# Designing a minibinder against a Lachnospiraceae HPt domain protein

The target is an HPt domain-containing protein from Lachnospiraceae, and the sequence used here may cover just one domain of it.

Target sequence: MNEENKKLLLEAGVDLDRTMERFMNNEGLYLKFLKRFPEDPNYAQMKENIENRQYEEAFKNAHTLKGLSGNLGLEPFYQTISALTEQLRNQNLDHLEESMKEAEEVYGMLIQKISRL

Starting minibinder, 66 residues: MDDFFDKLTPEERKIFEELHKALDPEYFDEDIDDYLGEFKGIATKEELLELFKVYLKKAKKQLEKQ

The two are predicted to dock like this:
Amino acid sequence: MNEENKKLLLEAGVDLDRTMERFMNNEGLYLKFLKRFPEDPNYAQMKENIENRQYEEAFKNAHTLKGLSGNLGLEPFYQTISALTEQLRNQNLDHLEESMKEAEEVYGMLIQKISRL
Amino acid sequence: MDDFFDKLTPEERKIFEELHKALDPEYFDEDIDDYLGEFKGIATKEELLELFKVYLKKAKKQLEKQ
Repeated sequence: MNEENKKLLLEAGVDLDRTMERFMNNEGLYLKFLKRFPEDPNYAQMKENIENRQYEEAFKNAHTLKGLSGNLGLEPFYQTISALTEQLRNQNLDHLEESMKEAEEVYGMLIQKISRL
Repeated sequence: MDDFFDKLTPEERKIFEELHKALDPEYFDEDIDDYLGEFKGIATKEELLELFKVYLKKAKKQLEKQ
């Protein structure tokens, strides 16, 4: 992996050592999955489901994003999506709007960094 | 996942069978399915096969350390 990509991943909050161990140092396969992360439909679907008050479906979207982001080592997004997952699981909506604003900021920065890879 | 077995090399199939015999088969199958399932939204079928092969190599390395 070149130094420019390493810098971008570190700036995105990726724990490269732990993530590469998970992928048995297959950097090519990791980068393929990471570059496709923006194409995963769950984030857009989660937002739509929340807007439509479909919280059970939004929970399923969030739970998938949590697992995927954890495996890709996307730590800042993993933290924000984990909070959303629990709020949606319990339908504890008191902080849902605030958590969605945070998730949108982190997701947007993540997508921007991935686009430069 | 049964489709992937047919696409493995003989050496890879032997690794799979060794792991399936050495570990609890129900746990082993479930762990692979969970691992691969998290990537289904972003991976092609061919890429899931590559990830399955990565999983097998990792599991065999761990078993050899014991």

The site on the target is mostly helical. It combines hydrophobic residues, including Phe23, Leu29, Phe33, Leu68 and the loop residue Met24, with charged ones such as Glu21, Arg22, Lys32, Arg36 and Asp40. Gly67 and Asn71 also belong to it.

All structures and changes in binding described here come from computation, not measurement. Each candidate carries mutations in the binder and is compared with the parent sequence, meaning the best design up to that point.

## 1. Glu47Trp

Glu47Trp replaces an acidic residue in the binder's fourth helix with a large aromatic one. The starting design has no reliable placement on the target, so the glutamate has no contacts to report. Predicted affinity falls. The candidate's placement is also uncertain, which leaves the loss unexplained.

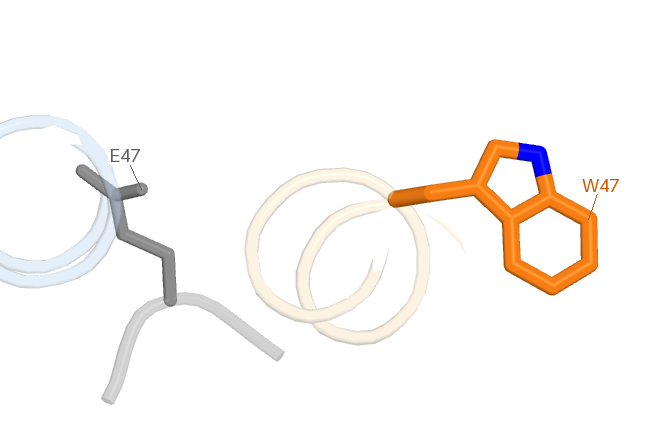
Glu47Trp, with the parent overlaid on the candidate's pose, the old side chain gray and the new one orange; target residues, blue in close-ups, are too distant to appear here. Only one of the repeated predictions is pictured each time, with dashes for its possible hydrogen bonds; some don't hold up in repeat predictions, and the text doesn't count them.

## 2. Glu47Gln

Glu47Gln keeps the shape of the same glutamate, whose partners are undefined, but removes its charge. The result is a fall in predicted affinity, and no trustworthy pose emerges. Tryptophan and glutamine are both neutral, so the negative charge may matter here.

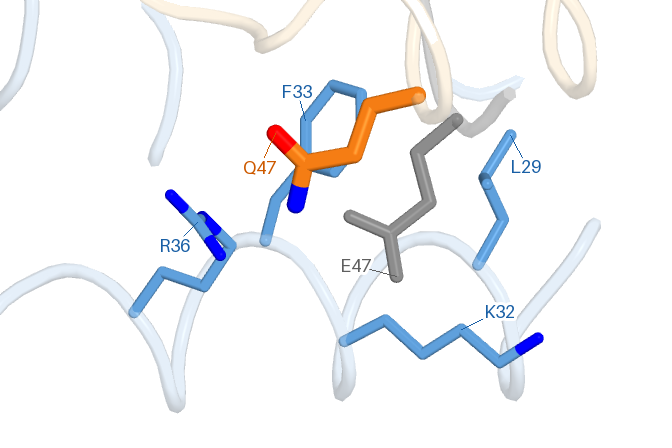
Glu47Gln with target residues Leu29, Lys32, Phe33 and Arg36.

## 3. Tyr35Gln/Gly41Ala/Ile42Lys

Tyr35Gln/Gly41Ala/Ile42Lys removes a ring from the third helix and adds a methyl group and a positive charge to the following loop. None of the old residues has dependable contacts. Predicted affinity drops. The binding mode remains unclear, and no single mutation can be blamed.

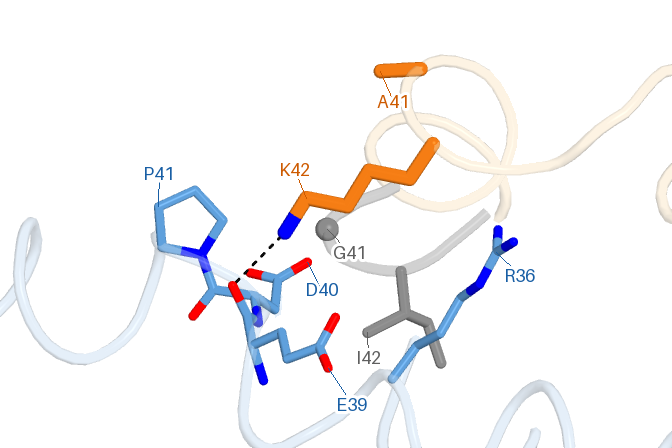
Gly41Ala and Ile42Lys near target Arg36, Glu39, Asp40 and Pro41, with the parent overlaid on the candidate's pose.

## 4. Phe39Trp/Gly41Lys/Lys58Asn

Phe39Trp/Gly41Lys/Lys58Asn enlarges a ring in the third helix, puts a lysine in the loop and takes one from the fourth helix. What the original residues touch is uncertain. Together the mutations lower predicted affinity. The modelled complex is too doubtful to suggest why.

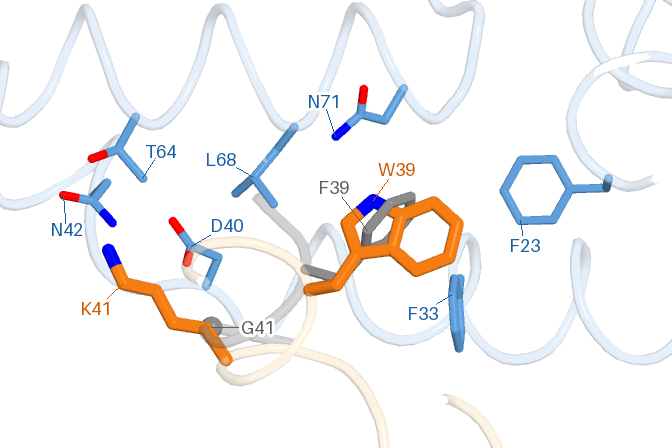
Phe39Trp and Gly41Lys with target residues including Phe23, Phe33, Asp40, Leu68 and Asn71.

## 5. Leu51Ile

Leu51Ile exchanges a fourth-helix leucine, with no assignable contacts, for its isomer. Predicted affinity declines. No convincing pose is available, though isoleucine branches closer to the backbone and may suit the helix less well.

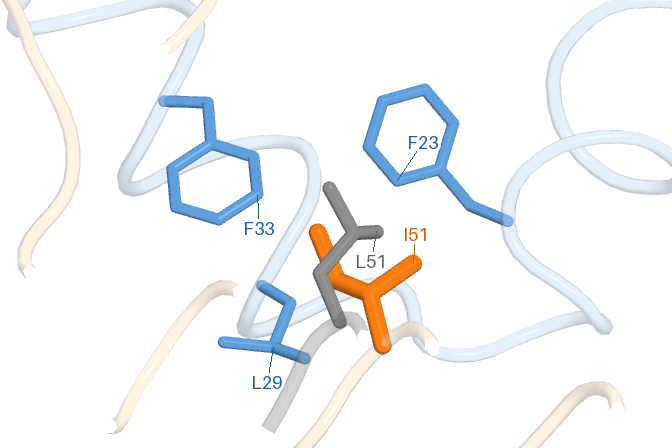
Leu51Ile beside target Phe23, Leu29 and Phe33.

## 6. Tyr35Glu/Glu38Arg/Ile42Lys

Tyr35Glu/Glu38Arg/Ile42Lys changes the charges along the third helix and its loop, where the parent's contacts are unresolved. This candidate has lower predicted affinity. It cannot be placed reliably either, and the effects of its mutations cannot be separated.

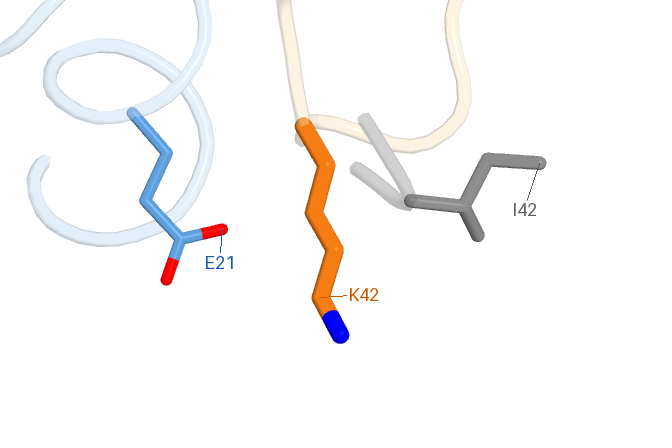
Ile42Lys near target Glu21, with the parent overlaid on the candidate's pose.

## 7. Phe39Ala

Phe39Ala cuts the third-helix phenylalanine, whose partners are unknown in this parent, down to a methyl group. Predicted affinity goes down. Lost hydrophobic bulk is a plausible cause, but there are no dependable contacts to support the idea.

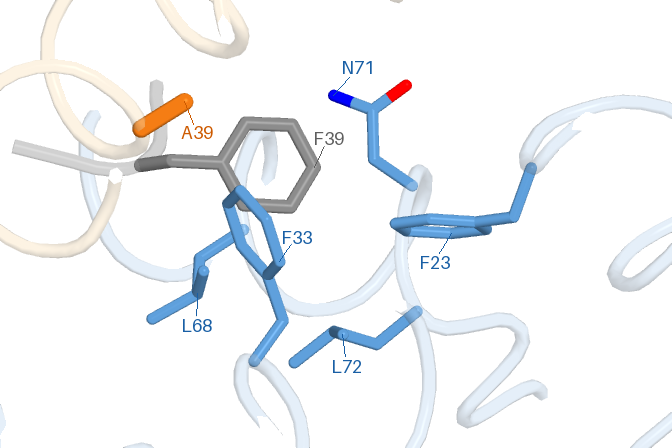
Phe39Ala with target Phe23, Phe33, Leu68, Asn71 and Leu72.

## 8. Phe39Leu

Phe39Leu replaces the same ring, still without defined contacts, with a branched hydrophobic side chain. Predicted affinity falls, and the pose stays uncertain. Hydrophobic character alone seems insufficient, so the ring's size or flatness may count.

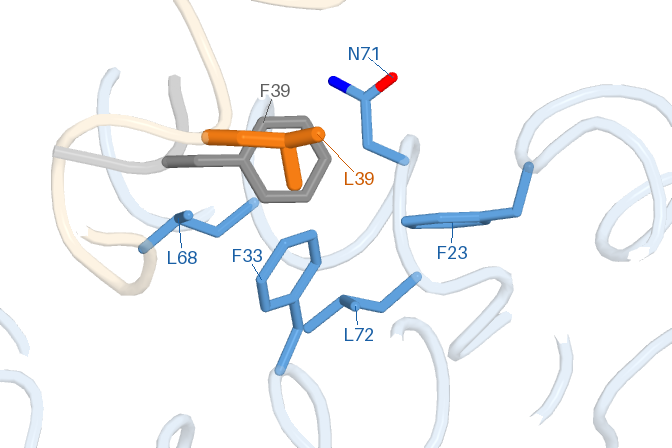
Phe39Leu with target Phe23, Phe33, Leu68, Asn71 and Leu72.

## 9. Phe39Lys

Phe39Lys puts a flexible, positively charged chain in place of that phenylalanine. The mutation reduces predicted affinity. Neither residue has trustworthy contacts, but the result fits a preference for a nonpolar ring.

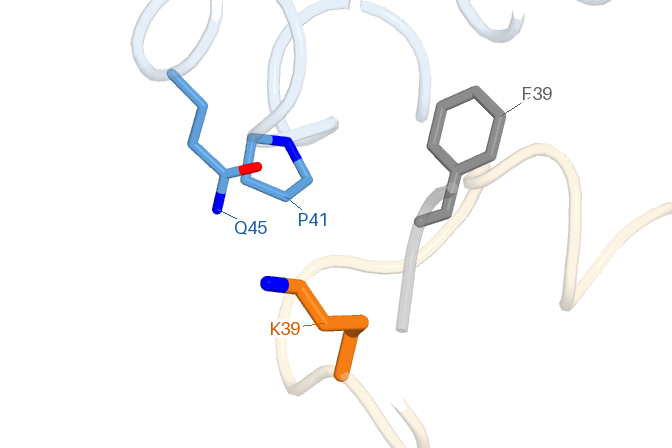
Phe39Lys near target Pro41 and Gln45, with the parent overlaid on the candidate's pose.

## 10. Glu47Ile

Glu47Ile makes the fourth-helix glutamate, whose contacts remain undetermined, into a branched hydrophobic residue. Predicted affinity ends up below the parent's, with no settled pose. Aromatic, polar and aliphatic replacements all fare worse, which suggests a role for the carboxylate.

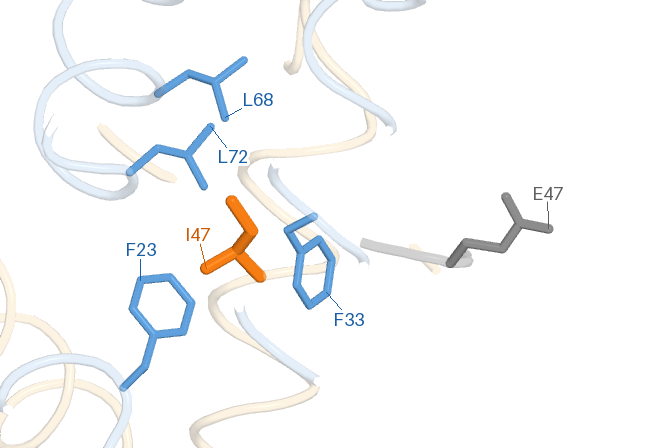
Glu47Ile near target Phe23, Phe33, Leu68 and Leu72, with the parent overlaid on the candidate's pose.

## 11. Ala43Met

Ala43Met lengthens a small residue with no established partner, in the loop before the fourth helix. Predicted affinity decreases. Crowding is possible, but the placement is too uncertain to tell. The starting design is still the parent sequence.

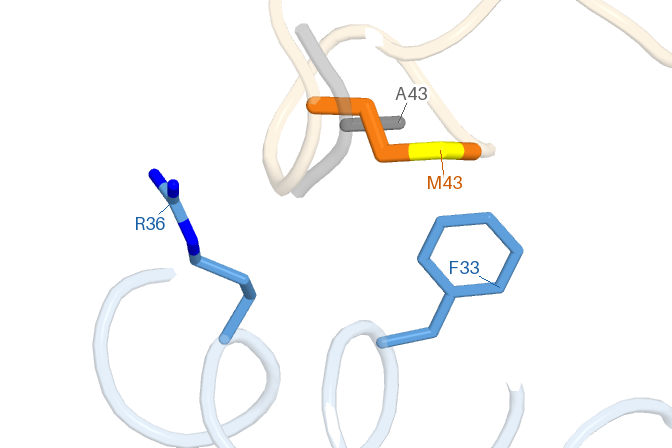
Ala43Met beside target Phe33 and Arg36.

## 12. Glu38Asn

Glu38Asn swaps a third-helix glutamate, which has no reliable contacts, for a shorter, neutral amide. Predicted affinity rises sharply, and this candidate becomes the parent sequence.

The binder now takes a well-defined pose, with Asn38 resting against target Gly67 and Leu68. Glycine has no side chain and lets a neighbouring helix come close. Asparagine probably fits that tight approach, whereas glutamate would bring extra length and a charge that is costly to shield from water beside a leucine.

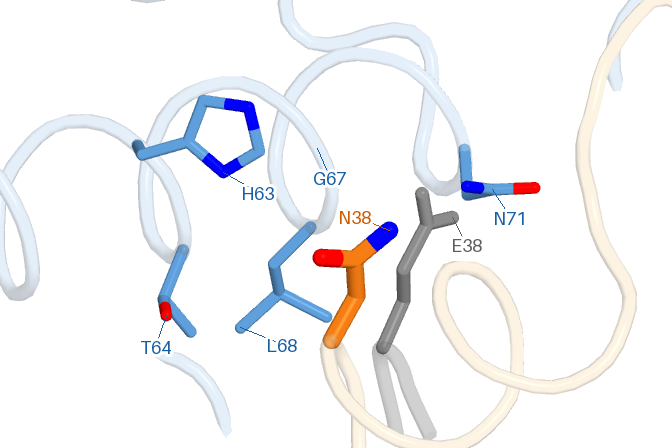
Glu38Asn with target His63, Thr64, Gly67, Leu68 and Asn71.

## 13. Phe39His

Phe39His puts a smaller, polar ring in place of the phenylalanine, which in the new parent nestles against target Phe23, Phe33, Leu68 and Asn71. Predicted affinity falls steeply, and the binder no longer has a reliable pose. Histidine's nitrogens are probably poorly satisfied in this largely hydrophobic patch. A snug, nonpolar fit would also be consistent with the losses for alanine, leucine and lysine.

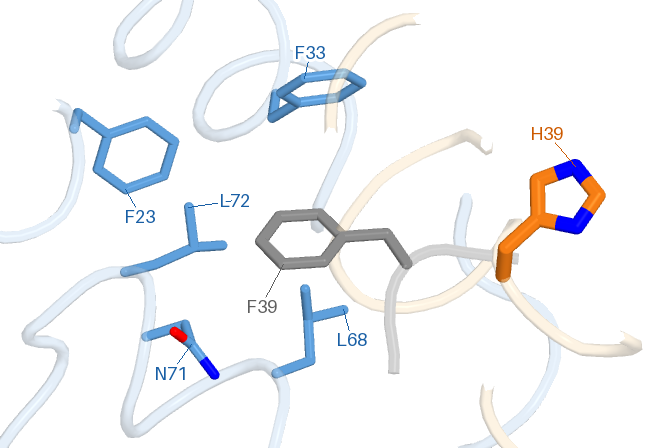
Phe39His, with the candidate overlaid on the parent's pose, among target Phe23, Phe33, Leu68, Asn71 and Leu72.

## 14. Glu30Asp

Glu30Asp shortens a third-helix glutamate that forms a hydrogen bond with target Asn71. A drop in predicted affinity follows. Aspartate keeps the charge but makes no lasting contact with the target, probably because it lacks the reach.

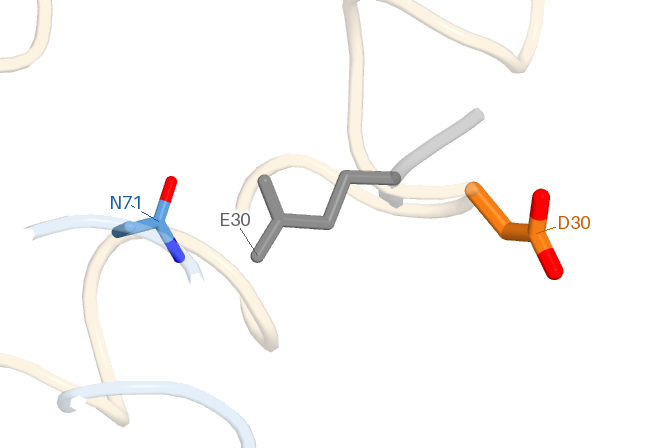
Glu30Asp and target Asn71.

## 15. Leu51Pro

Leu51Pro places proline in the fourth helix, where the leucine lies against target Phe33. Predicted affinity falls.

The binder shifts, and Pro51 meets target Met24 and Leu29 instead. Binder Asp24 gains salt bridges to target Arg18 and Arg22, and binder Tyr27 also reaches Arg22. However, binder Asn38 leaves target Leu68, and binder Glu50 loses both its packing with target Leu29 and its salt bridge to Lys32. Proline cannot donate a backbone hydrogen bond and likely distorts the helix. As with isoleucine, a poorer helix former with a different shape does worse than leucine.

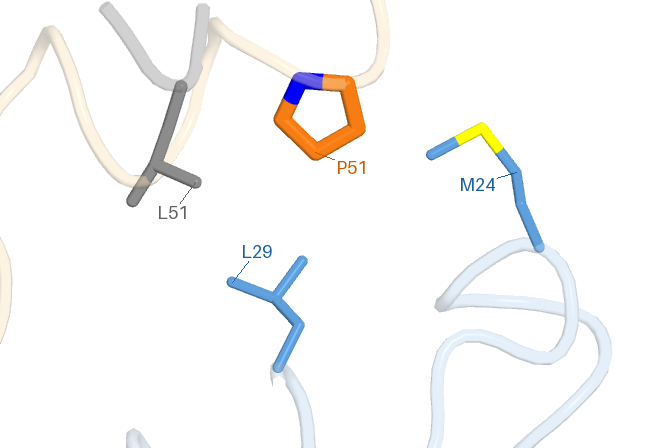
Leu51Pro near target Met24 and Leu29, with the parent overlaid on the candidate's pose.

## 16. Tyr27Glu

Tyr27Glu puts an acidic residue early in the third helix, replacing a tyrosine that has no persistent contact with the target. There is a large rise in predicted affinity, and the mutation joins Glu38Asn in the parent sequence.

Glu27 makes no consistent target contact either. Elsewhere, binder Lys61 now lies against target Met24, and binder Lys65 forms a salt bridge with target Glu21. The effect appears indirect, perhaps through a steadier helix or altered seating of the binder, since contacts at position 27 do not explain it.

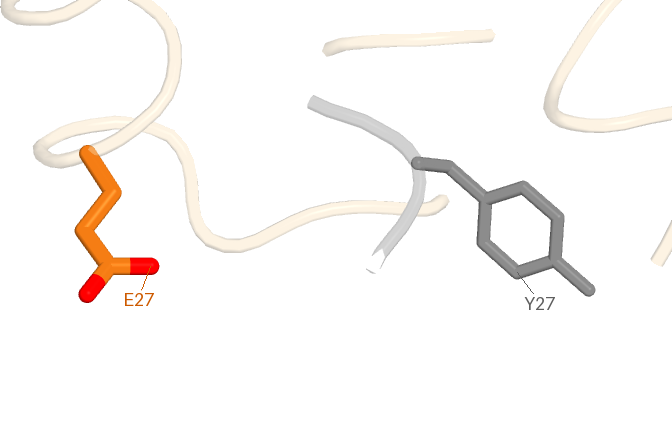
Tyr27Glu, with the parent overlaid on the candidate's pose and no target residue near enough to draw.

## 17. Gly41Met

Gly41Met adds a long side chain to a loop glycine that only grazes target Asp40 and Pro41. Predicted affinity is essentially unchanged, so the parent keeps its glycine. The methionine does settle against Pro41, but that contact may be worth little, or be offset by lost backbone freedom.

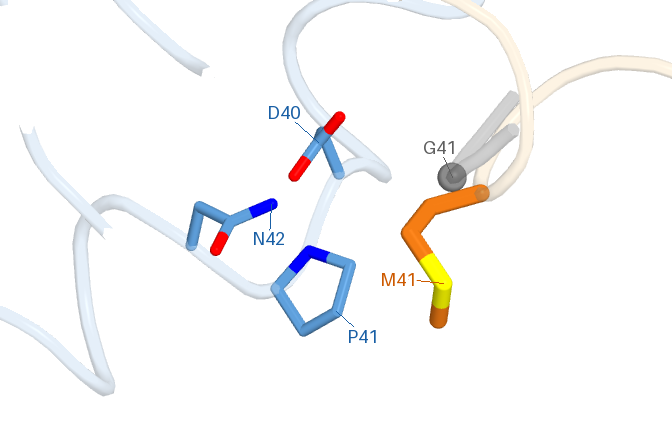
Gly41Met with target Asp40, Pro41 and Asn42.

## 18. Val54Ala

Val54Ala trims a fourth-helix valine that sits against target Phe23 and Met24. Predicted affinity drops by a wide margin. Alanine only brushes Met24, binder Lys57 and Lys61 lose their contacts with that residue, and the salt bridge from binder Glu50 to target Lys32 disappears. The valine seems to seat this whole stretch of helix.

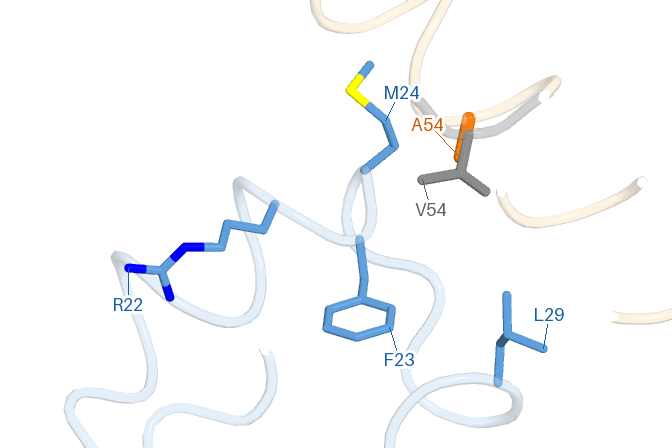
Val54Ala with target Arg22, Phe23, Met24 and Leu29.

## 19. Asp2Lys/Phe5Leu/Lys58Tyr

Asp2Lys/Phe5Leu/Lys58Tyr changes two first-helix residues that make no sustained target contact, along with a fourth-helix lysine that touches target Arg22 and Met24. Predicted affinity rises, and all three mutations are kept.

Tyr58 retains the lysine's partners and adds target Glu21, while Lys2 and Leu5 stay out of the interface. The ring may offer a broader packing surface and relieve repulsion from Arg22, but no candidate isolates its contribution.

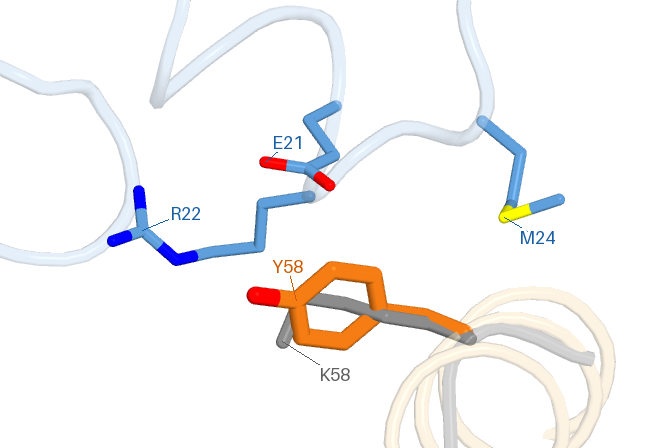
Lys58Tyr with target Glu21, Arg22 and Met24.

## The best design

Candidate 19 ranks highest. It differs from the start by Asp2Lys/Phe5Leu/Tyr27Glu/Glu38Asn/Lys58Tyr, with far higher predicted affinity and a confidently modelled interface.

Final sequence: MKDFLDKLTPEERKIFEELHKALDPEEFDEDIDDYLGNFKGIATKEELLELFKVYLKYAKKQLEKQ

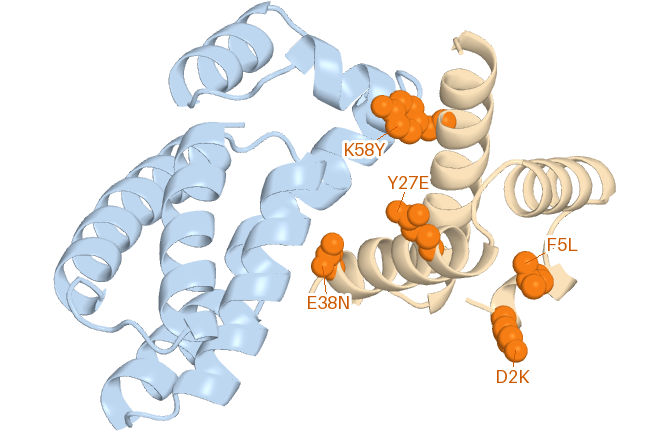
The final complex, with the target pale blue, the binder pale orange and the side chains that differ from the start as orange spheres.

## What this target wants from a binder

The predictions favor a closely fitted hydrophobic centre. Binder Phe39 lies against target Phe33, Leu68 and Asn71, binder Ala43 and Leu51 also meet Phe33, and binder Val54 covers target Phe23 and Met24. In the loop, binder Ile42 touches target Phe33, Arg36, Asp40 and Leu68, and its backbone forms a hydrogen bond with Arg36. Facing target Gly67 and Leu68, a compact, neutral asparagine at binder position 38 is strongly preferred to glutamate. Nearby, binder Tyr35 rests on target Asn71.

Around that centre, the models favor complementary charges. Binder Glu47 pairs with target Lys32 and Arg36, binder Glu50 pairs with Lys32 while touching target Leu29, and binder Lys65 pairs with target Glu21. The long or aromatic side chains of binder Lys57, Tyr58 and Lys61 gather around target Met24. Glutamate is also preferred to tyrosine at binder position 27, apparently for indirect reasons, and to aspartate at position 30. Position 41 accepts either glycine or methionine.

The predictions argue against replacing the binder's Phe39, shrinking Val54, neutralizing Glu47, enlarging Ala43 to methionine, or putting isoleucine or proline at position 51.